Researcher: A histidine on one of the target's loops meets three residues of the starting antibody. The target is a YokE-like PH domain-containing protein from Macrococcus, possibly just one domain of it.

Target sequence: MIKTACKIKTFNFRIVNFPGELILDTTSQLIIFNPLLEAAVNSHSIPIDEIETYRFKKSILKSKFEIYYRSEWYTFTDFTDENYLKIISYLEEIKDERHLRMT

Starting heavy-chain and light-chain variable domains: VH: QVQLKESGPGLVAPSQSLSITCTVSGFSLTSYGVNWVRQPPEKGLEWLGMIDSDGDTLYNSALKSRLSITKDNSKSQVFLKMNSLQTDDTARYYCAMEGETNVMAYWGQGTLVTVSA VL: NIMMTQSPSSLAVSAGEKVTMSCKSSQSLYHFILNLIFLAWYQQKPGQSPKLLIYWASNRESGVPDRFTGSGSGTDFTLTINSVQTEDLAVYYCHQDYRGSTFGGGTKLEIK

Computed backbone of the complex, before any changes:
Amino acid sequence: MIKTACKIKTFNFRIVNFPGELILDTTSQLIIFNPLLEAAVNSHSIPIDEIETYRFKKSILKSKFEIYYRSEWYTFTDFTDENYLKIISYLEEIKDERHLRMT
Amino acid sequence: QVQLKESGPGLVAPSQSLSITCTVSGFSLTSYGVNWVRQPPEKGLEWLGMIDSDGDTLYNSALKSRLSITKDNSKSQVFLKMNSLQTDDTARYYCAMEGETNVMAYWGQGTLVTVSA
Amino acid sequence: NIMMTQSPSSLAVSAGEKVTMSCKSSQSLYHFILNLIFLAWYQQKPGQSPKLLIYWASNRESGVPDRFTGSGSGTDFTLTINSVQTEDLAVYYCHQDYRGSTFGGGTKLEIK
């Protein structure tokens, strides 16, 4: 498992964010976001083969990782380390699966 | 024990600017966002805008050209400025602070602003 | 811009009766990955500030009595008060913060 602390954006234009942990589970082939909030939040796991495409922007100021899933873009940002790059590298290695595309 | 208190001018002439201060105690402005909401007499609630813990702002699109929200984290104060007031801007103005769920869990008592010649 | 439509605009019931009020959004309020619905309900008693009752469509805020139940999904939401008390006299507002932030027009509850 590769884990990184970050935030998932809501659709309220980068203003409202939920902190949590982004996880790549290579055994189950899932991407998982676990919110930090103690309230019972049952976030959905994201099957890698259901991700239509992804993109990332590495920047000195702010890095973003975005996935296109179920006809919507989801944004992860405010990474506390560089482990998200390992997640992206894994997706690059398996991208010969026909429906996963980098944009 | 989170408390919010709005302080405003009470009476404002048409075409002038409104300035309201929200003073927050019990929570840090670096951890939670603050919203501004108004309510005309005998009418419903209207969201005006917000400033988040990082200082980023979002405004009601219908009012955006007239609004400015700023804060001073060290004084625990959030400021609403509204330009070009008209009589239909008469309302009770609330500040409301988010909790951990990013939902407006804490409200001030509101301050009445009357726009009249 | 997401519109929020509440119905009815007002109603009156006797203490002990069940009340149901509706809130409809012009767009879905559902965030699939978080599995959350960005819909809240607020109560405003006469002369008071709004008070949060329900967040994320169905979660009761701390200290809110069990008689208050939020439900719904997508665009159609309901606040139910199972056995109305005299202190429940208020206007009830739904609110979305999925995209922008919008209150509904309110439902005024009166006790006969």
């Amino acid at each position: 498992m590769i884990k990184t602390a970050c935030k998932i954006k809501t659709f309220n234009f980068r203003i409202v964010n939920f902190p949590g942990e982004l996880i790549l589970d290579t055994t189950s082939q899932l991407i998982i976001f676990n919110p930090l909030l103690e309230a019972a939040v049952n976030s959905h796991s994201i099957p890698i083969d259901e991700i239509e495409t992804y993109r990332f922007k590495k920047s000195i100021l702010k890095s973003k990782f975005e996935i296109y899933y179920r006809s919507e873009w989801y944004t992860f940002t405010d990474f506390t380390d560089e482990n998200y790059l390992k997640i992206i590298s894994y997706l690059e290695e398996i991208k010969d699966e026909r429906h996963l595309r980098m944009t | 024990q989170v408390q919010l208190k709005e302080s405003g001018p009470g009476l404002v002439a048409p075409s002038q600017s409104l300035s309201i201060t929200c003073t927050v105690s019990g929570f840090s402005l670096t951890s939670y966002g603050v919203n501004w909401v108004r309510q005309p007499p005998e009418k419903g609630l209207e969201w005006l805008g917000m400033i988040d813990s990082d200082g980023d702002t979002l405004y009601n699109s219908a009012l955006k050209s007239r609004l400015s929200i700023t804060k001073d984290n060290s004084k625990s104060q959030v400021f609403l400025k509204m330009n070009s007031l008209q009589t239909d801007d008469t309302a009770r103005y609330y500040c409301a602070m988010e909790g951990e769920t990013n939902v407006m869990a804490y409200w001030g008592q509101g301050t009445l602003v009357t726009v009249s010649a | 811009n997401i519109m929020m439509t509440q119905s009815p605009s007002s109603l009156a019931v006797s203490a002990g009766e069940k009340v149901t009020m509706s809130c409809k959004s012009s767009q879905s309020l559902y965030h699939f990955i978080l599995n959350l619905i960005f819909l809240a309900w607020y109560q405003q008693k006469p002369g008071q500030s709004p008070k949060l009752l329900i967040y994320w469509a169905s979660n009761r805020e701390s200290g809110v009595p069990d008689r208050f139940t939020g439900s719904g999904s997508g665009t159609d939401f309901t606040l139910t008060i199972n056995s109305v008390q005299t202190e429940d006299l208020a206007v009830y507002y739904c609110h979305q913060d999925y995209r922008g932030s919008t209150f509904g027009g309110g439902t005024k509850l009166e006790i006969k």

What should I know about the site?

Modeller: That histidine is the target's His44, which light-chain CDR-L1 touches along with nearby strand residues such as Phe18 and Tyr74. Numbering runs sequentially along each chain. All structures and outcomes are computed rather than measured, with each effect resting on a prediction model's assessment of the interface. Each variant is compared with the reference, the best design so far.

Researcher: Light-chain Phe38, in CDR-L1, lies against the target's Thr10 and Phe18. What does aspartate in its place do?

Modeller: The swap is predicted to be damaging. Aspartate makes no lasting contact and the antibody shifts. Heavy-chain aspartates gain salt bridges to the target's Lys9, but these apparently cannot offset trading a hydrophobic ring for a small charged group.

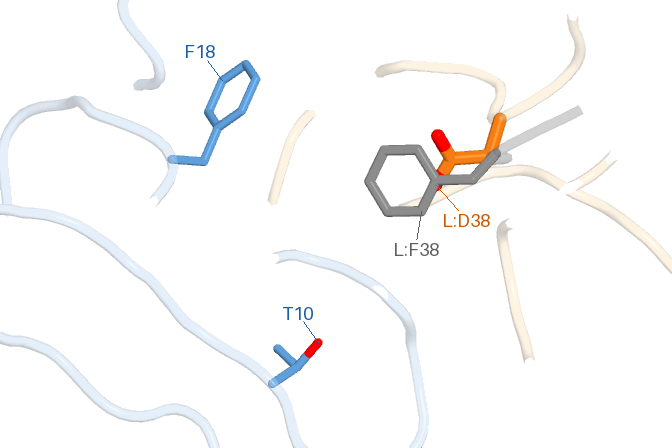
Aspartate in place of light-chain Phe38 near the target's Thr10 and Phe18, with the old side chain gray, the new one orange and target residues blue. Dashes in these pictures mark polar contacts in a single prediction; the text follows the consensus of the predictions, so the two can differ.

Researcher: What about isoleucine in place of light-chain Leu36, which touches the target's Phe18 and Val41?

Modeller: That is predicted to be advantageous, and it becomes the reference. Isoleucine keeps both partners, and heavy-chain Asn102 now reaches the target's Phe18 too. Branching nearer the backbone may suit this hydrophobic patch, even though heavy-chain Glu100 ends up close to the like charge of the target's Glu38.

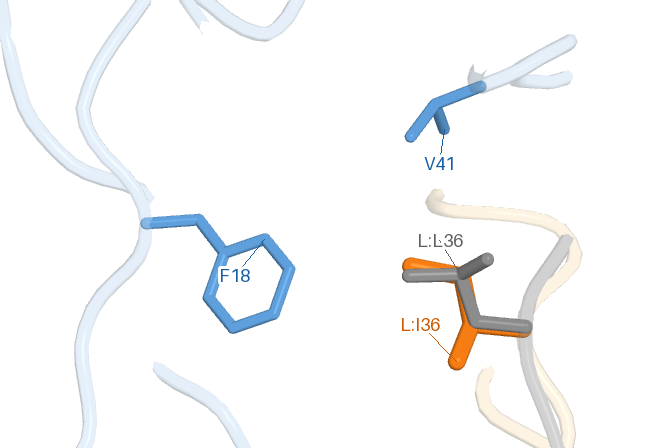
Isoleucine in place of light-chain Leu36, with the target's Phe18 and Val41.

Researcher: Light-chain Asn35 hydrogen-bonds to the backbone of the target's Asn42 and rests on His44. Suppose leucine takes its place?

Modeller: The prediction is severely damaging. Leucine touches the target's Asn42 but cannot hydrogen-bond to it, the His44 contact goes, and the pose moves. The amide probably helps position CDR-L1 against this target loop.

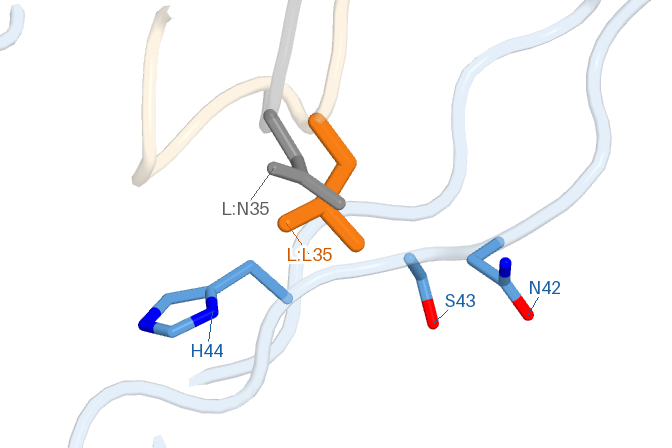
Leucine in place of light-chain Asn35, beside the target's Asn42, Ser43 and His44.

Researcher: And tyrosine in place of light-chain Phe38, the ring against the target's Thr10 and Phe18?

Modeller: Although it adds only a hydroxyl, it is predicted to be very damaging. Tyrosine keeps the target's Thr10 but loses Phe18, and light-chain Phe32 comes away from the target's His44 and Tyr69. There may be no room for a polar tip, so aromatic character alone seems insufficient.

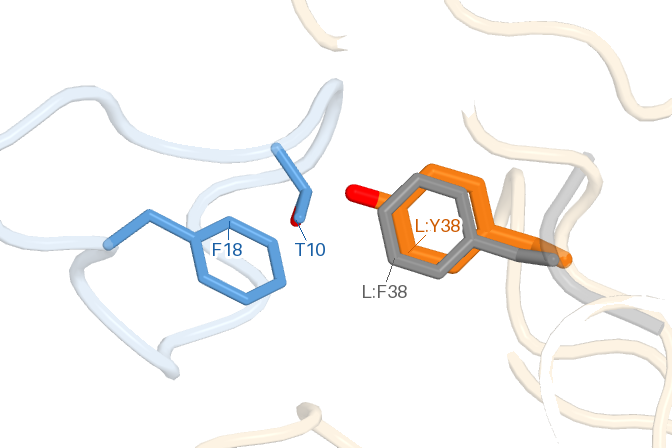
Tyrosine in place of light-chain Phe38, with the target's Thr10 and Phe18.

Researcher: Light-chain Leu34 sits among the target's Ile8, Phe18 and Phe33. How does tryptophan fare there?

Modeller: It is predicted to be highly damaging. Tryptophan touches the target's Ile8, Val16, Phe18, Pro35 and His44, but the pose shifts and heavy-chain contacts with the target's Ile15 and Val16 disappear. The large ring probably fits only by displacing the antibody.

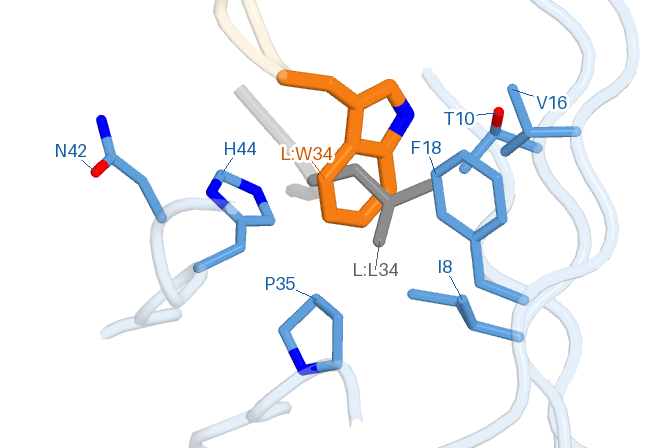
Tryptophan in place of light-chain Leu34, among the target's Ile8, Val16, Phe18, Pro35 and His44.

Researcher: In CDR-L3, light-chain Arg99 currently leans on the target's Phe11. What happens with tryptophan in its place?

Modeller: This variant is predicted to be severely damaging. No reliable pose emerges, so there are no new contacts to interpret. The rigid double ring might be hard to accommodate, but that is a guess.

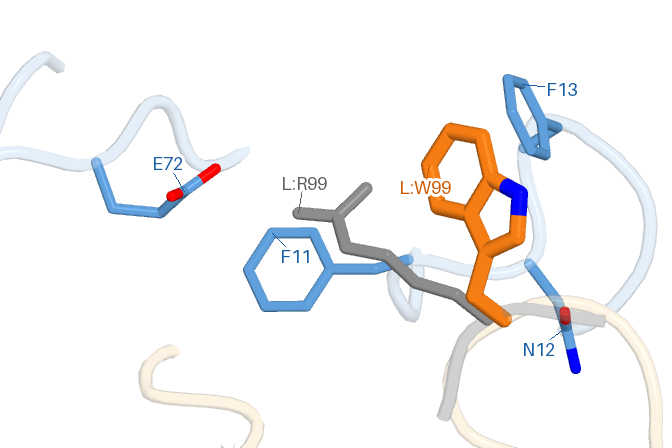
Tryptophan in place of light-chain Arg99, laid onto the earlier design's pose near the target's Phe11, Asn12, Phe13 and Glu72.

Researcher: Light-chain His31 touches the target's Ile8, Phe11 and Tyr74 and hydrogen-bonds to the Lys9 backbone. What about aspartate in its place?

Modeller: Aspartate is predicted to be advantageous, so the reference now carries it alongside light-chain Ile36. It touches only the target's Tyr74 and forms a hydrogen bond there, a natural pairing of carboxylate and hydroxyl. Heavy-chain Asp52 and Asp54 gain salt bridges to the target's Lys9, and Asp54 also to Lys7, while some hydrophobic contacts lapse. The bridges may help, but Lys9 bridges also appear in damaging variants.

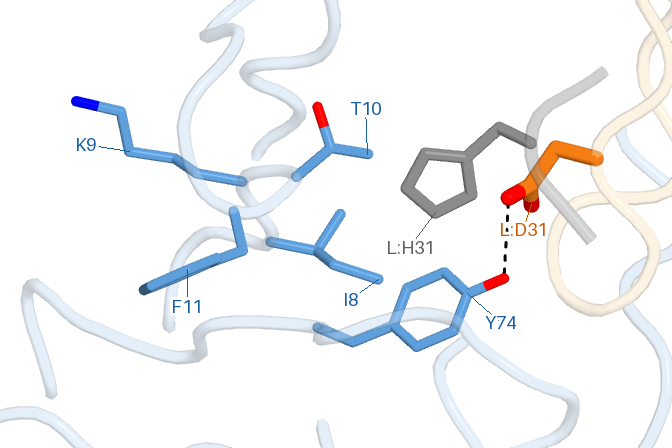
Aspartate in place of light-chain His31, with the target's Ile8, Lys9, Phe11 and Tyr74.

Researcher: Light-chain Asn35 still bonds to the target's Asn42 backbone and touches His44. What does histidine do in its place?

Modeller: The predicted effect is strongly damaging. Histidine keeps touching the target's His44 but misses the Asn42 bond, and light-chain Ile33 loses its backbone bond to the target's His44. Since leucine also loses the Asn42 bond, asparagine's particular reach and geometry seem to matter beyond polarity.

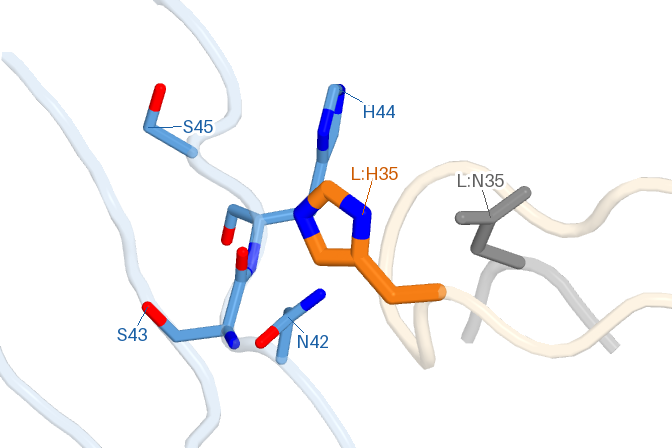
Histidine in place of light-chain Asn35, beside the target's loop from Asn42 to Ser45.

Researcher: In the framework, light-chain Tyr55 contacts the target's Ala39. What about tryptophan in its place?

Modeller: It is predicted to be tolerated, and the reference stays. Tryptophan touches the same alanine and nothing more, so the extra ring area apparently goes unused.

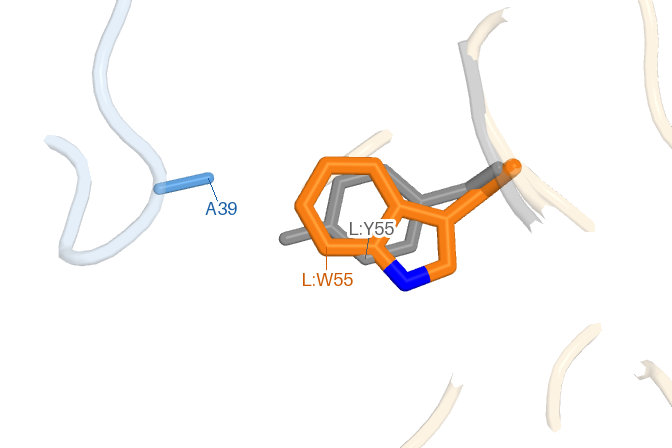
Tryptophan in place of light-chain Tyr55, next to the target's Ala39.

Researcher: Light-chain Phe38 now rests on the target's Val16. How does threonine do in its place?

Modeller: That swap is predicted to be very damaging, and leaves no dependable pose. With aspartate, tyrosine and threonine all falling short, the position seems to need a sizeable, wholly nonpolar side chain.

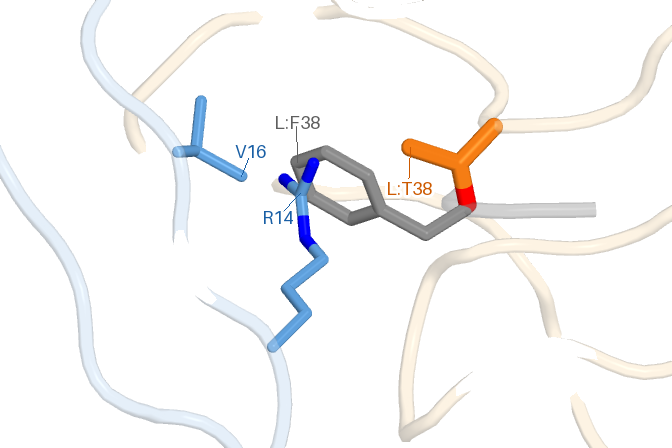
Threonine in place of light-chain Phe38, near the target's Arg14 and Val16.

Researcher: Light-chain Ile33 pairs its backbone with the target's His44 and lies against Ile46, Tyr69 and Tyr74. What about leucine in its place?

Modeller: The prediction is advantageous, and leucine joins the two earlier swaps in the reference. It keeps the backbone bond and all three partners. Heavy-chain Asn102 regains the target's Val16, while light-chain Phe32 loses the target's Tyr69. Leucine may fit this hydrophobic cluster more comfortably, though the contacts alone don't explain the gain.

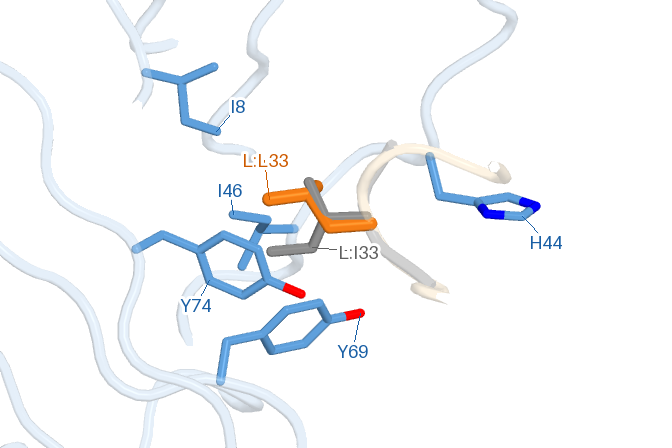
Leucine in place of light-chain Ile33, with the target's His44, Ile46, Tyr69 and Tyr74.

Researcher: In CDR-H2, heavy-chain Met50 touches the target's Ile15. Suppose leucine replaces it?

Modeller: Leucine is predicted to be tolerated, without displacing the reference. It has no persistent target contact, which suggests that the methionine contributes little, perhaps because heavy-chain Leu58 also covers the target's Ile15.

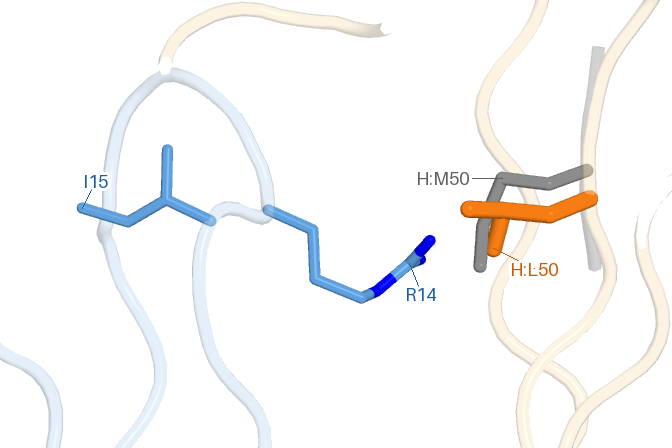
Leucine in place of heavy-chain Met50, near the target's Arg14 and Ile15.

Researcher: Light-chain Arg99 now lies on the target's Phe13 and forms a salt bridge with Glu72. What does leucine do in its place?

Modeller: The predicted effect is about neutral, so arginine stays. Leucine keeps the target's Phe13 and gives up the salt bridge, and heavy-chain Asn102 loses the target's Val16. The charge pair looks dispensable, perhaps because water competes for it.

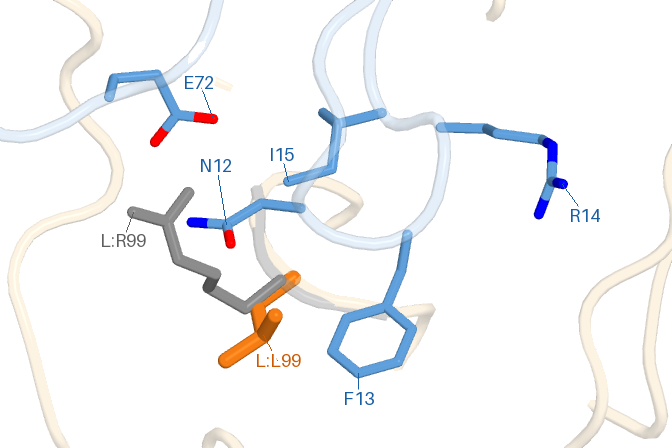
Leucine in place of light-chain Arg99, with the target's Phe13 and Glu72.

Researcher: Light-chain Phe32 touches the target's His44 and Arg70, and its backbone hydrogen-bonds to His44. What about tyrosine in its place?

Modeller: This is predicted to be tolerated, leaving the reference unchanged. Tyrosine reproduces those contacts, and its hydroxyl seems neither to find a partner nor to get in the way.

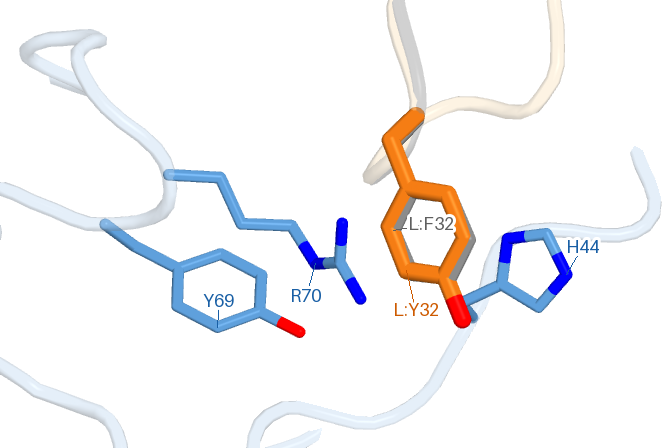
Tyrosine in place of light-chain Phe32, with the target's His44, Tyr69 and Arg70.

Researcher: And tryptophan in place of light-chain Phe32, against the same His44 and Arg70 of the target?

Modeller: Again the swap is predicted to be tolerated, and phenylalanine stays. Tryptophan keeps the old contacts and adds packing and a hydrogen bond with the target's Tyr69. Elsewhere the heavy chain gains a bond to the target's Asn17 and loses Val16. The backbone bond shared by all three aromatic residues may matter more than the choice of ring.

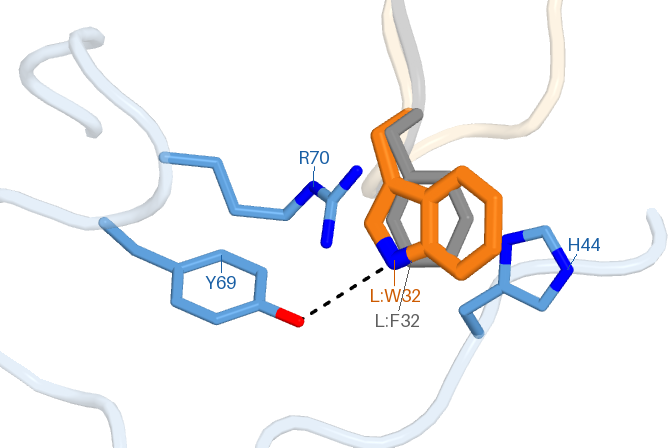
Tryptophan in place of light-chain Phe32, beside the target's His44, Tyr69 and Arg70.

Researcher: How about tyrosine in place of light-chain Arg99, with its contacts to the target's Phe13 and Glu72?

Modeller: Little change is predicted, so the reference holds. Like leucine, tyrosine keeps the target's Phe13 without the salt bridge, and heavy-chain Asn102 loses the target's Val16. An aromatic ring is evidently acceptable, so tryptophan's result may reflect its greater bulk or the earlier reference it is built on.

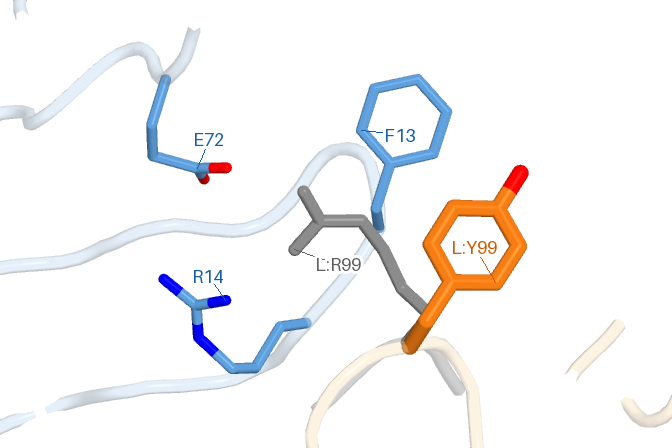
Tyrosine in place of light-chain Arg99, near the target's Phe13, Arg14 and Glu72.

Researcher: Light-chain Leu33 has that backbone bond to the target's His44 and nestles against Ile46, Tyr69 and Tyr74. What happens with proline in its place?

Modeller: Proline is predicted to be severely damaging, with no trustworthy pose. It lacks a backbone NH and restricts the loop's shape, either of which could disrupt the pairing that isoleucine and leucine both support.

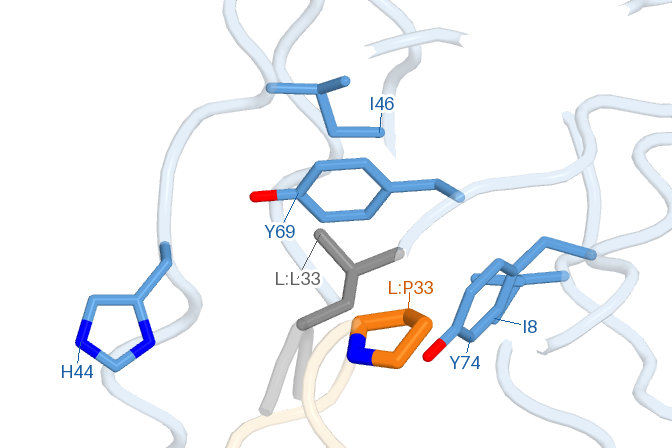
Proline in place of light-chain Leu33, laid onto the earlier design's pose near the target's His44, Ile46, Tyr69 and Tyr74.

Researcher: Light-chain Leu34 now touches only the target's Phe18. What about isoleucine in its place?

Modeller: That is predicted to be highly damaging. Isoleucine still meets the target's Phe18, and light-chain Trp56 gains the target's Leu37. However, heavy-chain Glu100 loses that Leu37 contact and its hydrogen bonds to the target's Glu38 and Ala39 backbone. Taken with tryptophan, this suggests that leucine's shape helps seat the whole antibody.

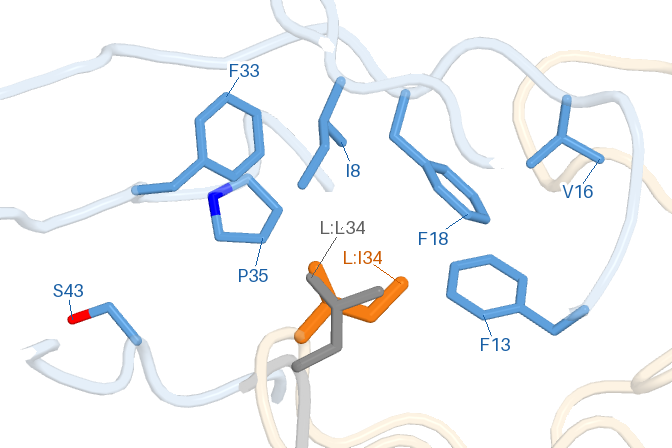
Isoleucine in place of light-chain Leu34, among the target's Ile8, Val16, Phe18, Phe33 and Pro35.

Researcher: Which design comes out best?

Modeller: The one with aspartate in place of His31, leucine in place of Ile33 and isoleucine in place of Leu36, all in light-chain CDR-L1. Together they are predicted to be strongly advantageous over the start, and the modelled interface is confident.

Final sequences: VH: QVQLKESGPGLVAPSQSLSITCTVSGFSLTSYGVNWVRQPPEKGLEWLGMIDSDGDTLYNSALKSRLSITKDNSKSQVFLKMNSLQTDDTARYYCAMEGETNVMAYWGQGTLVTVSA VL: NIMMTQSPSSLAVSAGEKVTMSCKSSQSLYDFLLNIIFLAWYQQKPGQSPKLLIYWASNRESGVPDRFTGSGSGTDFTLTINSVQTEDLAVYYCHQDYRGSTFGGGTKLEIK

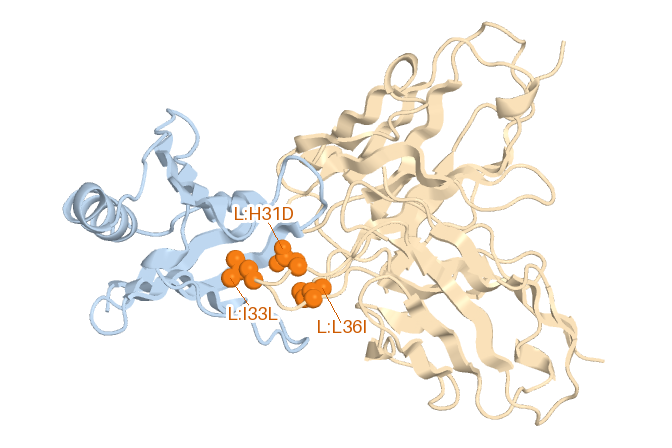
The whole final complex, with the target pale blue, the antibody pale orange and the side chains that differ from the start as orange spheres.

Researcher: So what does this target want from a binder?

Modeller: The predictions favor a closely fitted CDR-L1. Light-chain Leu33 pairs its backbone with the target's His44 and fills the space by Ile46, Tyr69 and Tyr74. Light-chain Asn35 bonds to the target's Asn42 backbone, and light-chain Asp31 to the target's Tyr74. Over the target's Val16, Phe18 and Val41, the preference is for specific nonpolar shapes: light-chain Leu34, Ile36 and Phe38. Heavy-chain aspartates facing the target's lysines, and heavy-chain Glu100 bonded to the target's backbone, support this arrangement, though they remain untested individually.

There is more freedom at heavy-chain position 50 and light-chain positions 32, 55 and 99, except perhaps for tryptophan at 99. In the light chain, the predictions argue against proline at 33, extra bulk or branching near the backbone at 34, losing the amide at 35, and polar groups at 38. Even swaps between leucine and isoleucine go opposite ways at neighboring positions, so fit appears to count for more than added contacts.